Client: The target is a response regulator from Hyphomicrobiales, possibly just one domain of it: MKRILVVEDEPLIAMEVESILEDGGHVVVGVARDADAAFAMAEREKPDAATMDIDLARKTSGLDAAERLYRRLGVRSVFVSSRIDARVIAAAADFEPLGFVSKPPWKTELLAALRKLE

The starting nanobody, numbered sequentially along its chain, is: QVQLQESGGGLVQAGGSLRLSCAASGSISSTPIYGWYRQAPGKEREFVATISLKGKTGYADSVKGRFTISRDNAKNTVYLQMNSLKPEDTAVYYCAVLVRLNRGSPEPAGYWGQGTQVTVSS

A model of the two together, with the target as the first chain:
């Protein structure tokens, strides 16, 4: 059992990610819709990891949010993206990613990425 | 495939209530997530409410406390009870569902209904 922060601005996708994590025996400590909310929640809740939507809306980058979580709080992320390519993987490499999964995520892929915390 | 049909829209006075229904038919997988969205003329479609298979709900701030989403799994139907309606709630309301059709599918599928008009007069 791990404590997970979900960072996703699309409500139906956030709900599905929560359901996957809870069915996998994890606890969702919060759902954040932007980088600032993600950081504030992570600072307060001290999650074991985050699921991170790279495609956060408007002014917010999921890569920037994940960097802050990693560098400031030591929180690693499983990245969720509609577009997973070499540039995205390379940009996230310095943040010790737990994995990259498609959006919306498959249950087995998401849970397998989180097993790296063991 | 999944088809969604909304009903229950109409004209109502401010302060009134309406109940929207969305009937889903076709190949519904084991874990659908339902939602309601709305689109007013000249505006982008915005989120209203969502409900999981287990009944966990979420609401937009603008409707919290006034709208209630619920579901009847036996009928594959989701509802939106709208109370204390305001002219600002005037929009076409769309039902949406996010499903996984089978284990081998490369991507999950999202489906939308045709929409039902809600008009709130002052």
């Amino acid at each position: 059992m791990k404590r997970i922060l979900v960072v996703e601005d699309e409500p139906l996708i956030a709900m599905e990610v929560e359901s996957i994590l809870e069915d996998g025996g994890h606890v969702v400590v919060g759902v954040a819709r932007d980088a600032d909310a993600a950081f504030a929640m992570a600072e307060r809740e001290k999650p074991d990891a985050a699921t991170m939507d790279i495609d956060l809306a408007r002014k917010t980058s999921g890569l920037d949010a994940a960097e802050r979580l990693y560098r400031r709080l030591g929180v690693r992320s499983v990245f969720v993206s509609s577009r997973i390519d070499a540039r995205v993987i390379a940009a996230a490499a310095d943040f010790e990613p737990l994995g990259f999964v498609s959006k919306p995520p498959w249950k087995t892929e998401l849970l397998a990425a989180l097993r790296k915390l063991e | 495939q999944v088809q969604l049909q909304e009903s229950g829209g109409g004209l109502v006075q401010a302060g009134g209530s309406l109940r929207l229904s969305c009937a889903a038919s076709g190949s519904i997988s084991s874990t659908p997530i339902y939602g309601w969205y709305r689109q007013a003329p000249g505006k982008e479609r915005e989120f209203v409410a969502t409900i999981s298979l287990k009944g966990k709900t979420g609401y937009a701030d603008s409707v919290k406390g006034r709208f209630t989403i619920s579901r009847d799994n036996a009928k594959n139907t989701v509802y939106l009870q709208m109370n204390s309606l305001k002219p600002e709630d005037t929009a076409v309301y769309y039902c949406a569902v996010l499903v996984r059709l089978n284990r081998g599918s490369p991507e999950p599928a999202g489906y939308w209904g045709q929409g039902t008009q809600v008009t709130v007069s002052s």

Consultant: Every structure and outcome here comes from comparing computer-predicted interfaces, not from measurement.

Client: The first mutant changes the binder's Gly35 to Ala in CDR1 and Leu98 to Thr in CDR3. What happens?

Consultant: It is a poorer predicted binder. Gly35 originally grazes target Leu12, while Leu98 rests against target Leu12, Ile13 and Glu16. The mutant has no reliable docking position, and neither replacement can be blamed alone.

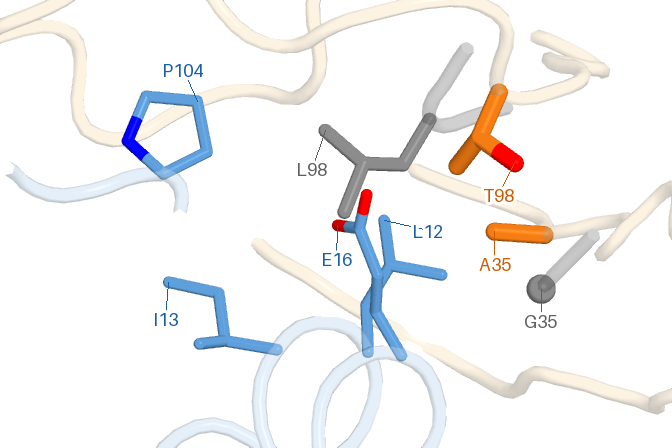
Leu98 to Thr and Gly35 to Ala near target Leu12, Ile13, Glu16 and Pro104, with old side chains gray, new ones orange and target residues blue. In every panel, a dashed line is a polar contact in that particular model; the discussion ignores those that don't recur across predictions.

Client: What about Ser52 to Tyr in CDR2, with Leu98 to Met?

Consultant: Predicted affinity decreases. The small Ser52 sits against target Met15, where a tyrosine ring may not fit, and methionine lacks leucine's branched shape. The mutant's placement is uncertain, so both explanations are tentative.

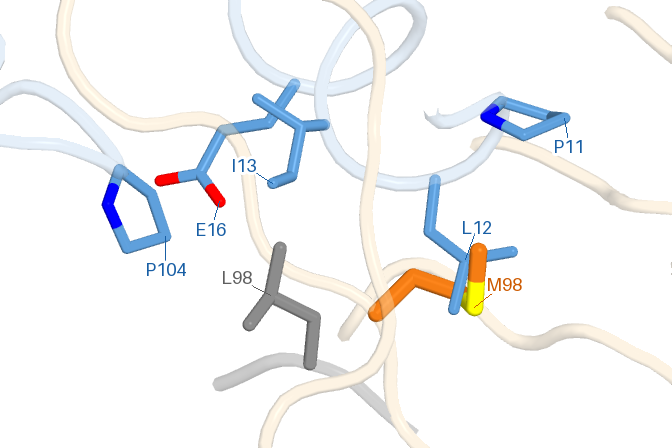
Leu98 to Met, overlaid on the earlier pose, near target Leu12, Ile13 and Glu16.

Client: And Lys56 to Arg in CDR2, with Leu98 to Lys?

Consultant: This is inferior by the score, with no dependable pose. Lys56 touches target Met15 and forms salt bridges with Glu18 and Glu22. Arginine keeps that charge, so putting lysine into Leu98's largely nonpolar surroundings is the likelier problem.

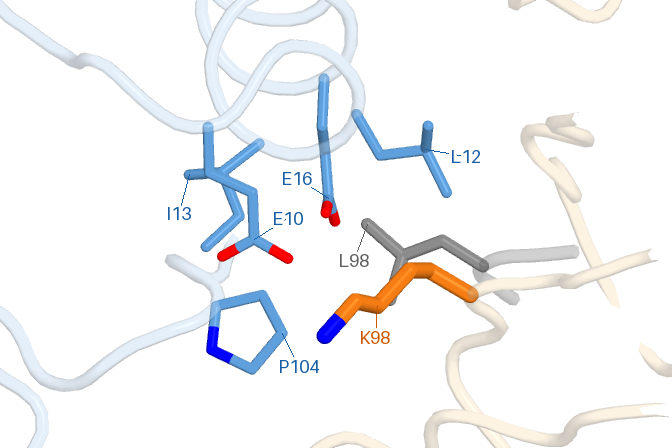
Leu98 to Lys near target Glu10, Leu12, Ile13 and Glu16.

Client: How do Ile33 to Arg in CDR1 and Lys54 to Phe in CDR2 fare?

Consultant: The modelled interface deteriorates. Ile33 lies across target Leu12, Met15 and Glu16, and Lys54 pairs with target Asp23. The replacements give up a hydrophobic side chain and a charge partner together, and no clear binding mode emerges.

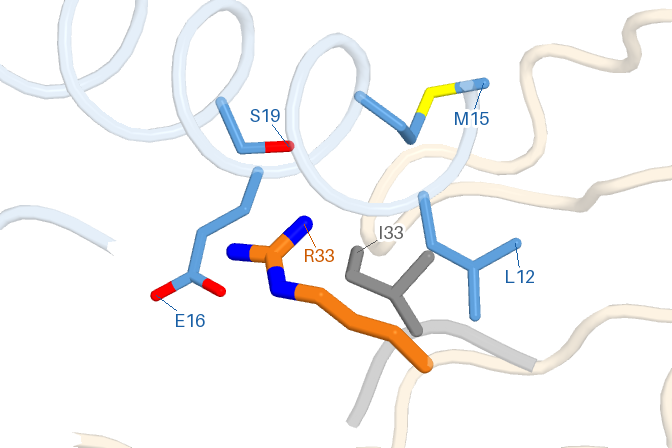
Ile33 to Arg, overlaid on the earlier pose, near target Leu12, Met15 and Glu16.

Client: What comes of Gly35 to Ile, with Glu107 to Asp in CDR3?

Consultant: The result is a poorer predicted binder. Gly35 only brushes target Leu12, as Glu107 does target Trp106. Those faint contacts do not explain why the docking becomes unreliable, though position 35 may lack room for a side chain.

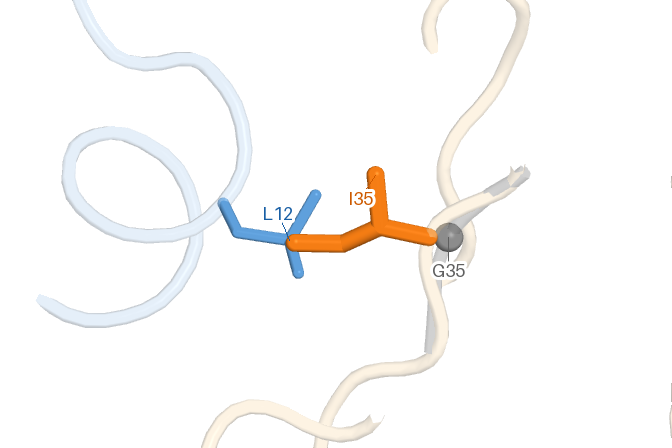
Gly35 to Ile, overlaid on the earlier pose, beside target Leu12.

Client: What about Tyr34 to Leu in CDR1 and Arg100 to Leu in CDR3?

Consultant: Predicted affinity falls, and the pose is uncertain. Tyr34 hardly meets the target, but Arg100 pairs with target Glu16, hydrogen-bonds to the backbone of Pro104 and Pro105, and leans on Trp106. A leucine side chain cannot supply those polar interactions.

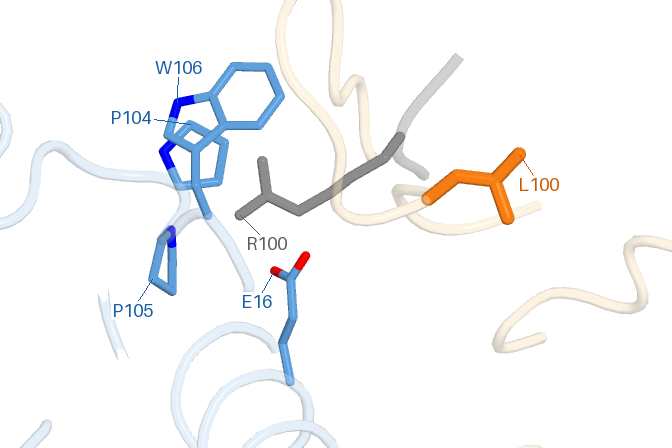
Arg100 to Leu near target Glu16, Pro104, Pro105 and Trp106.

Client: And Ser52 to Trp alone?

Consultant: It is inferior by the score, so the starting nanobody remains the best design so far. Serine's contact with target Met15 gives way to an unsettled complex. Together with the tyrosine mutant, this suggests limited space at position 52.

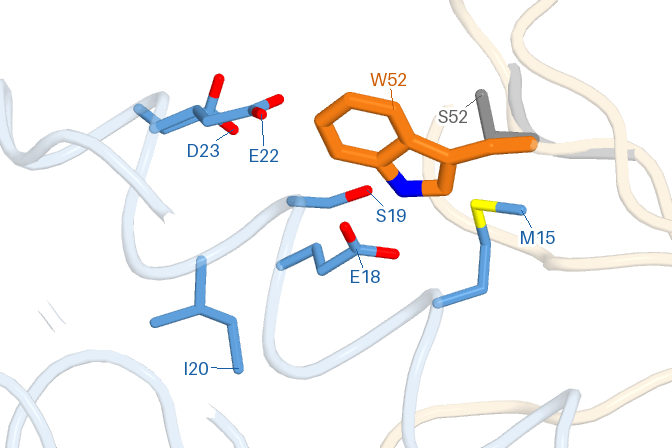
Ser52 to Trp, overlaid on the earlier pose, near target Met15, Glu18 and Ser19.

Client: What do Leu53 to Arg in CDR2 and Pro106 to Asp in CDR3 do?

Consultant: Predicted affinity increases greatly, and both are carried forward. Leu53 has no consistent contact, whereas Arg53 forms a salt bridge with Glu16 on the target helix. Pro106's backbone hydrogen bond to target Trp106 is exchanged for faint Asp106 contacts with target Trp106, Lys107 and Thr108.

Binder Glu107 and Pro108 now settle against target Trp106, though some contacts go, including binder Lys56 with target Met15, and binder Arg100 nears the like-charged target Lys107. Either the new bridge or the rearranged loop could account for the gain.

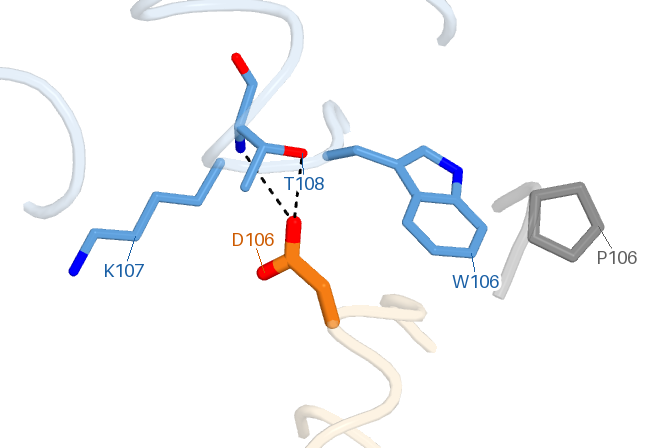
Pro106 to Asp, with the old binder overlaid on the new pose, near target Trp106, Lys107 and Thr108.

Client: From that design, what about Thr50 to Val in CDR2 and Arg100 to Tyr?

Consultant: The modelled interface deteriorates. Val50 keeps threonine's contact with target Met15 and adds Leu12. Tyr100 touches and hydrogen-bonds to target Glu16 in place of arginine's salt bridge. Losing that charge pair may outweigh any relief from repulsion by target Lys107.

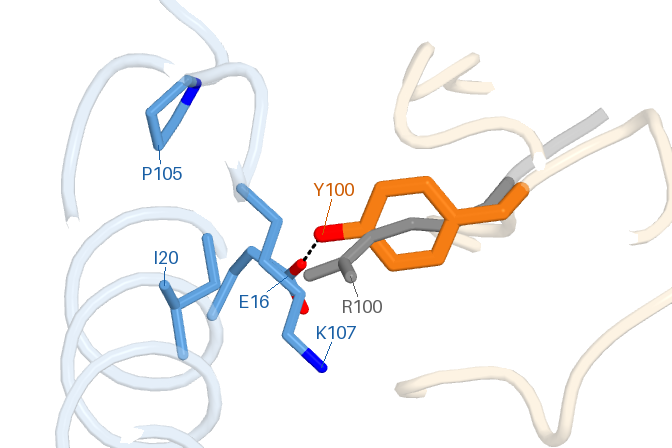
Arg100 to Tyr near target Glu16, Ile20, Pro105 and Lys107.

Client: And Arg100 to Tyr combined with Leu98 to Met?

Consultant: That is a far poorer predicted binder, with no trustworthy pose. It alters both Leu98's fit against target Leu12, Glu16 and Pro104 and Arg100's bridge to Glu16. The steeper drop hints that methionine adds harm, although the previous mutant also differs at position 50.

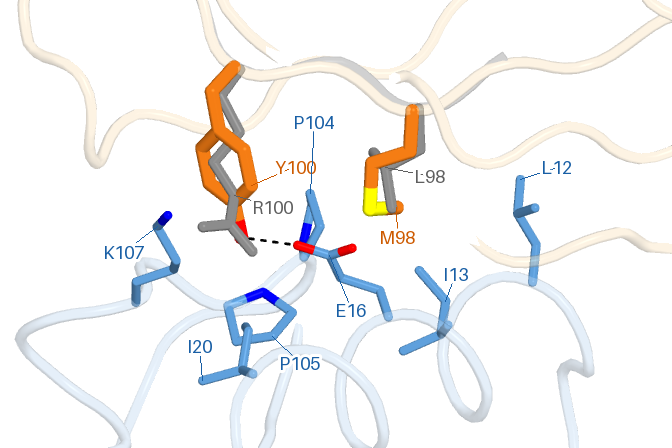
Arg100 to Tyr and Leu98 to Met near target Leu12, Glu16, Pro104 and Lys107.

Client: How about Tyr34 to Phe with Leu98 to Ala?

Consultant: Predicted affinity decreases sharply, and the docking is unresolved. Tyr34 only skims target Leu12. Alanine is probably too short to fill Leu98's place among target Leu12, Glu16 and Pro104, though the missing tyrosine hydroxyl could also matter.

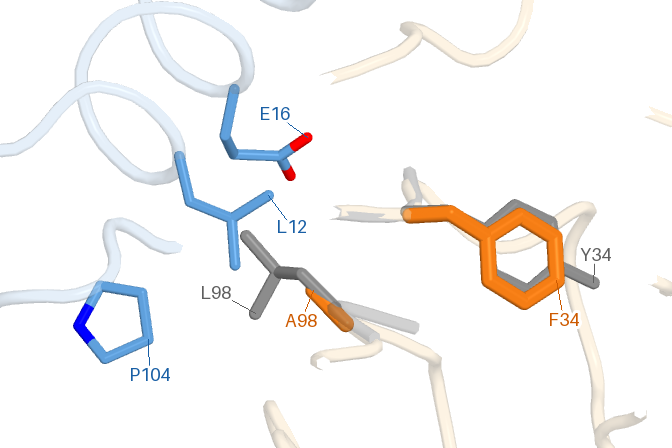
Leu98 to Ala and Tyr34 to Phe, overlaid on the earlier pose, near target Leu12, Glu16 and Pro104.

Client: What does Gly35 to Asp do by itself?

Consultant: It is far inferior by the score. Glycine lies just within reach of target Leu12, and with aspartate no convincing complex appears. Added bulk and a charge beside that hydrophobic residue are plausible causes.

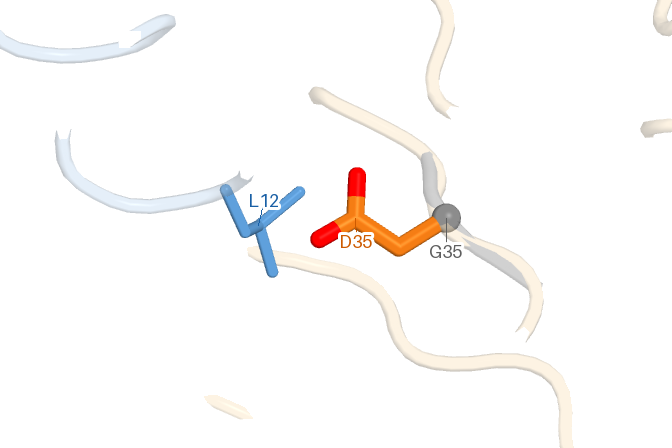
Gly35 to Asp, overlaid on the earlier pose, beside target Leu12.

Client: And Gly58 to Arg in CDR2?

Consultant: It is a better predicted binder and becomes the best design so far. Glycine makes no lasting contact, while arginine reaches target Glu18 to form a salt bridge. This lone replacement earns the credit, probably by complementing the acidic helix.

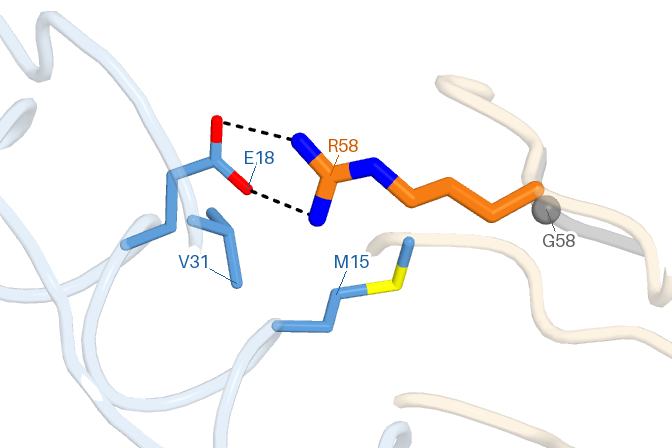
Gly58 to Arg near target Met15, Glu18 and Val31.

Client: What follows from Glu107 to Gly and Gly110 to Ile, both in CDR3?

Consultant: The modelled interface improves, and both are kept. Gly107 gives up most of glutamate's contact with target Trp106. Position 110, previously disengaged, now nestles against target Leu12, Ile13 and Pro104. Covering that hydrophobic patch is the likely benefit, though no mutant isolates it.

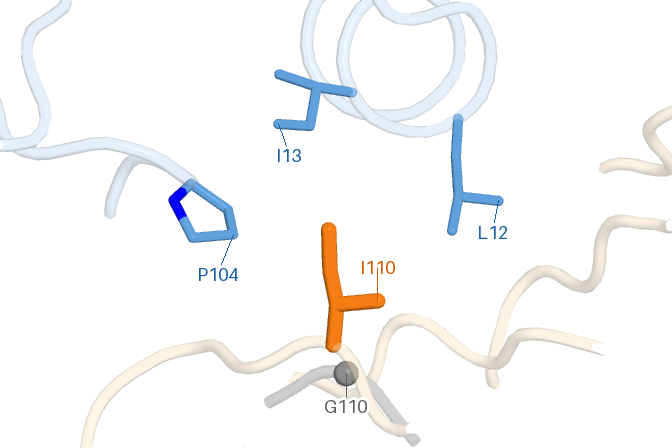
Gly110 to Ile near target Leu12, Ile13 and Pro104.

Client: What about Tyr34 to Ile with Ile110 to Arg?

Consultant: Predicted affinity drops steeply. Position 34 stays marginal to target Leu12. Arg110 gains a salt bridge with target Glu10 but loses isoleucine's hydrophobic contacts, and binder Tyr37 and Thr50 lose interactions with target Leu12. New charge pairs, including binder Lys54 with target Asp23, apparently cannot compensate.

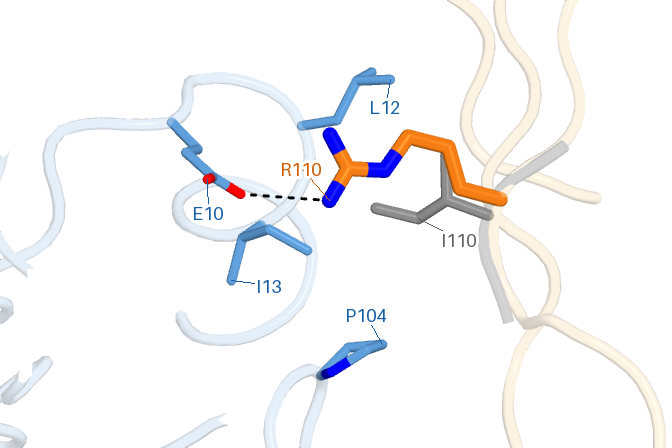
Ile110 to Arg near target Glu10, Leu12, Ile13 and Pro104.

Client: How does Gly35 to Trp fare?

Consultant: It is a much poorer predicted binder. Glycine's light touch on target Leu12 gives way to a doubtful placement. Every replacement here, small or large, accompanies a decline, suggesting that the site needs glycine's size or backbone freedom.

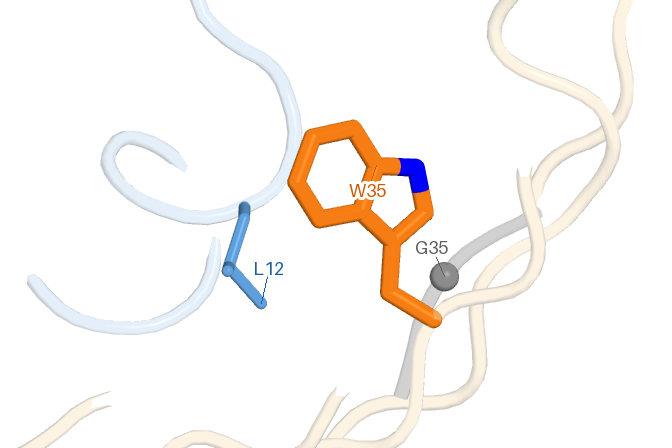
Gly35 to Trp beside target Leu12.

Client: And Leu98 to Val with Gly107 to Arg?

Consultant: Predicted affinity is essentially unchanged, so neither is adopted. Val98 retains target Leu12 and Glu16 but no longer reaches Ile13 or Pro104. Arg107 lies against target Trp106, which glycine only grazes, and binder Arg53 gains a hydrogen bond to target Ser19. Gains and losses may cancel.

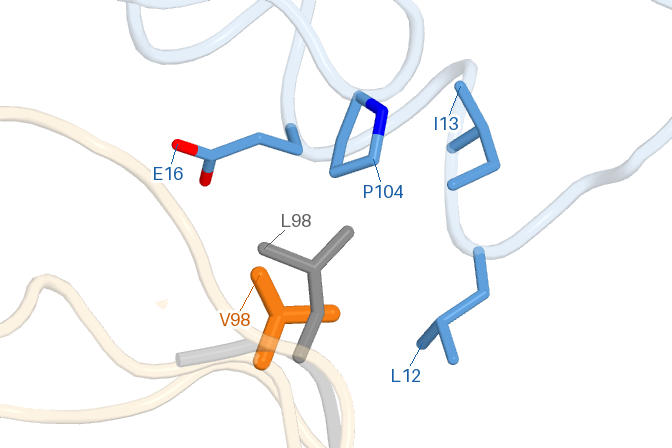
Leu98 to Val near target Leu12, Ile13, Glu16 and Pro104.

Client: What about Tyr34 to Val, with Ala109 to Gln in CDR3?

Consultant: The mutant is inferior by the score. Val34 skims target Leu12 as tyrosine does, and Gln109 loses alanine's slight contact with target Pro104, which explains little. The effect may be indirect: despite gains elsewhere, binder Arg100 loses its links to target Ser19 and Asp23.

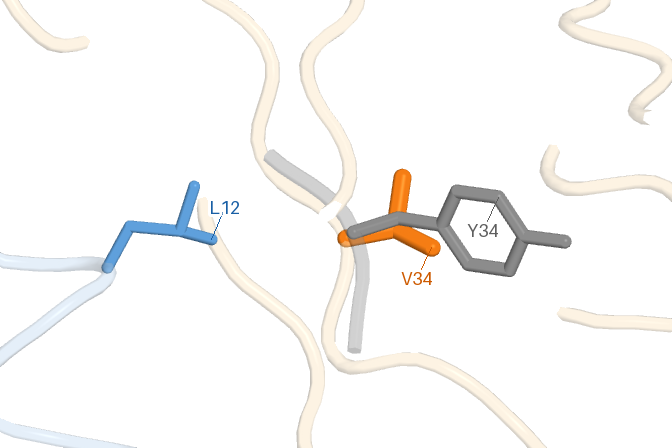
Tyr34 to Val beside target Leu12.

Client: Which design is best overall?

Consultant: It carries Leu53 to Arg, Gly58 to Arg, Pro106 to Asp, Glu107 to Gly and Gly110 to Ile. It is a far better predicted binder than the start, with a confidently modelled interface. Its sequence is: QVQLQESGGGLVQAGGSLRLSCAASGSISSTPIYGWYRQAPGKEREFVATISRKGKTRYADSVKGRFTISRDNAKNTVYLQMNSLKPEDTAVYYCAVLVRLNRGSDGPAIYWGQGTQVTVSS

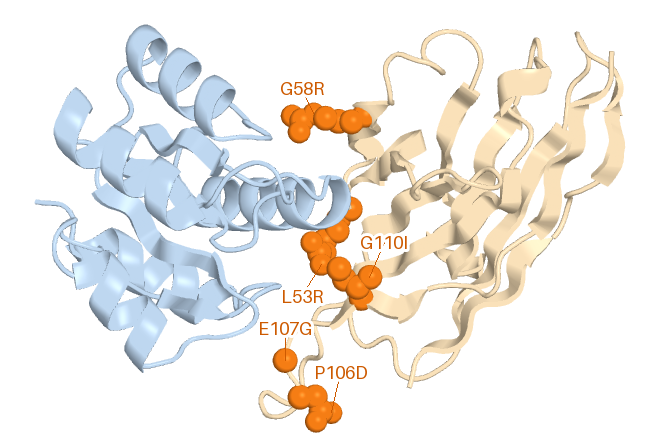
The whole final complex, with the target pale blue, the binder pale orange and side chains that differ from the start as orange spheres.

Client: What does this target want from a binder?

Consultant: The predictions favor hydrophobic cover for target Leu12, Ile13, Met15 and Pro104, supplied by the binder's branched Ile33, Leu98 and Ile110. Binder Phe47 and Thr50 extend it to target Pro11, and binder Pro108 to target Trp106.

Around that patch, they favor positive side chains facing the target's acids: binder Arg53 with Glu16, Arg58 with Glu18, Arg100 with Glu16 and Asp23, and framework Arg45 with Glu10, which also hydrogen-bonds to binder Tyr37.

On the binder, they favor keeping glycine at 35 and a small residue at 52. Less certainly, since the replacements come in pairs, they argue against replacing Tyr34, removing Arg100's charge, or straying from leucine or valine at 98. They also suggest avoiding charge at 33, 98 and 110: a salt bridge seems to help when it adds to the hydrophobic contacts rather than displacing them.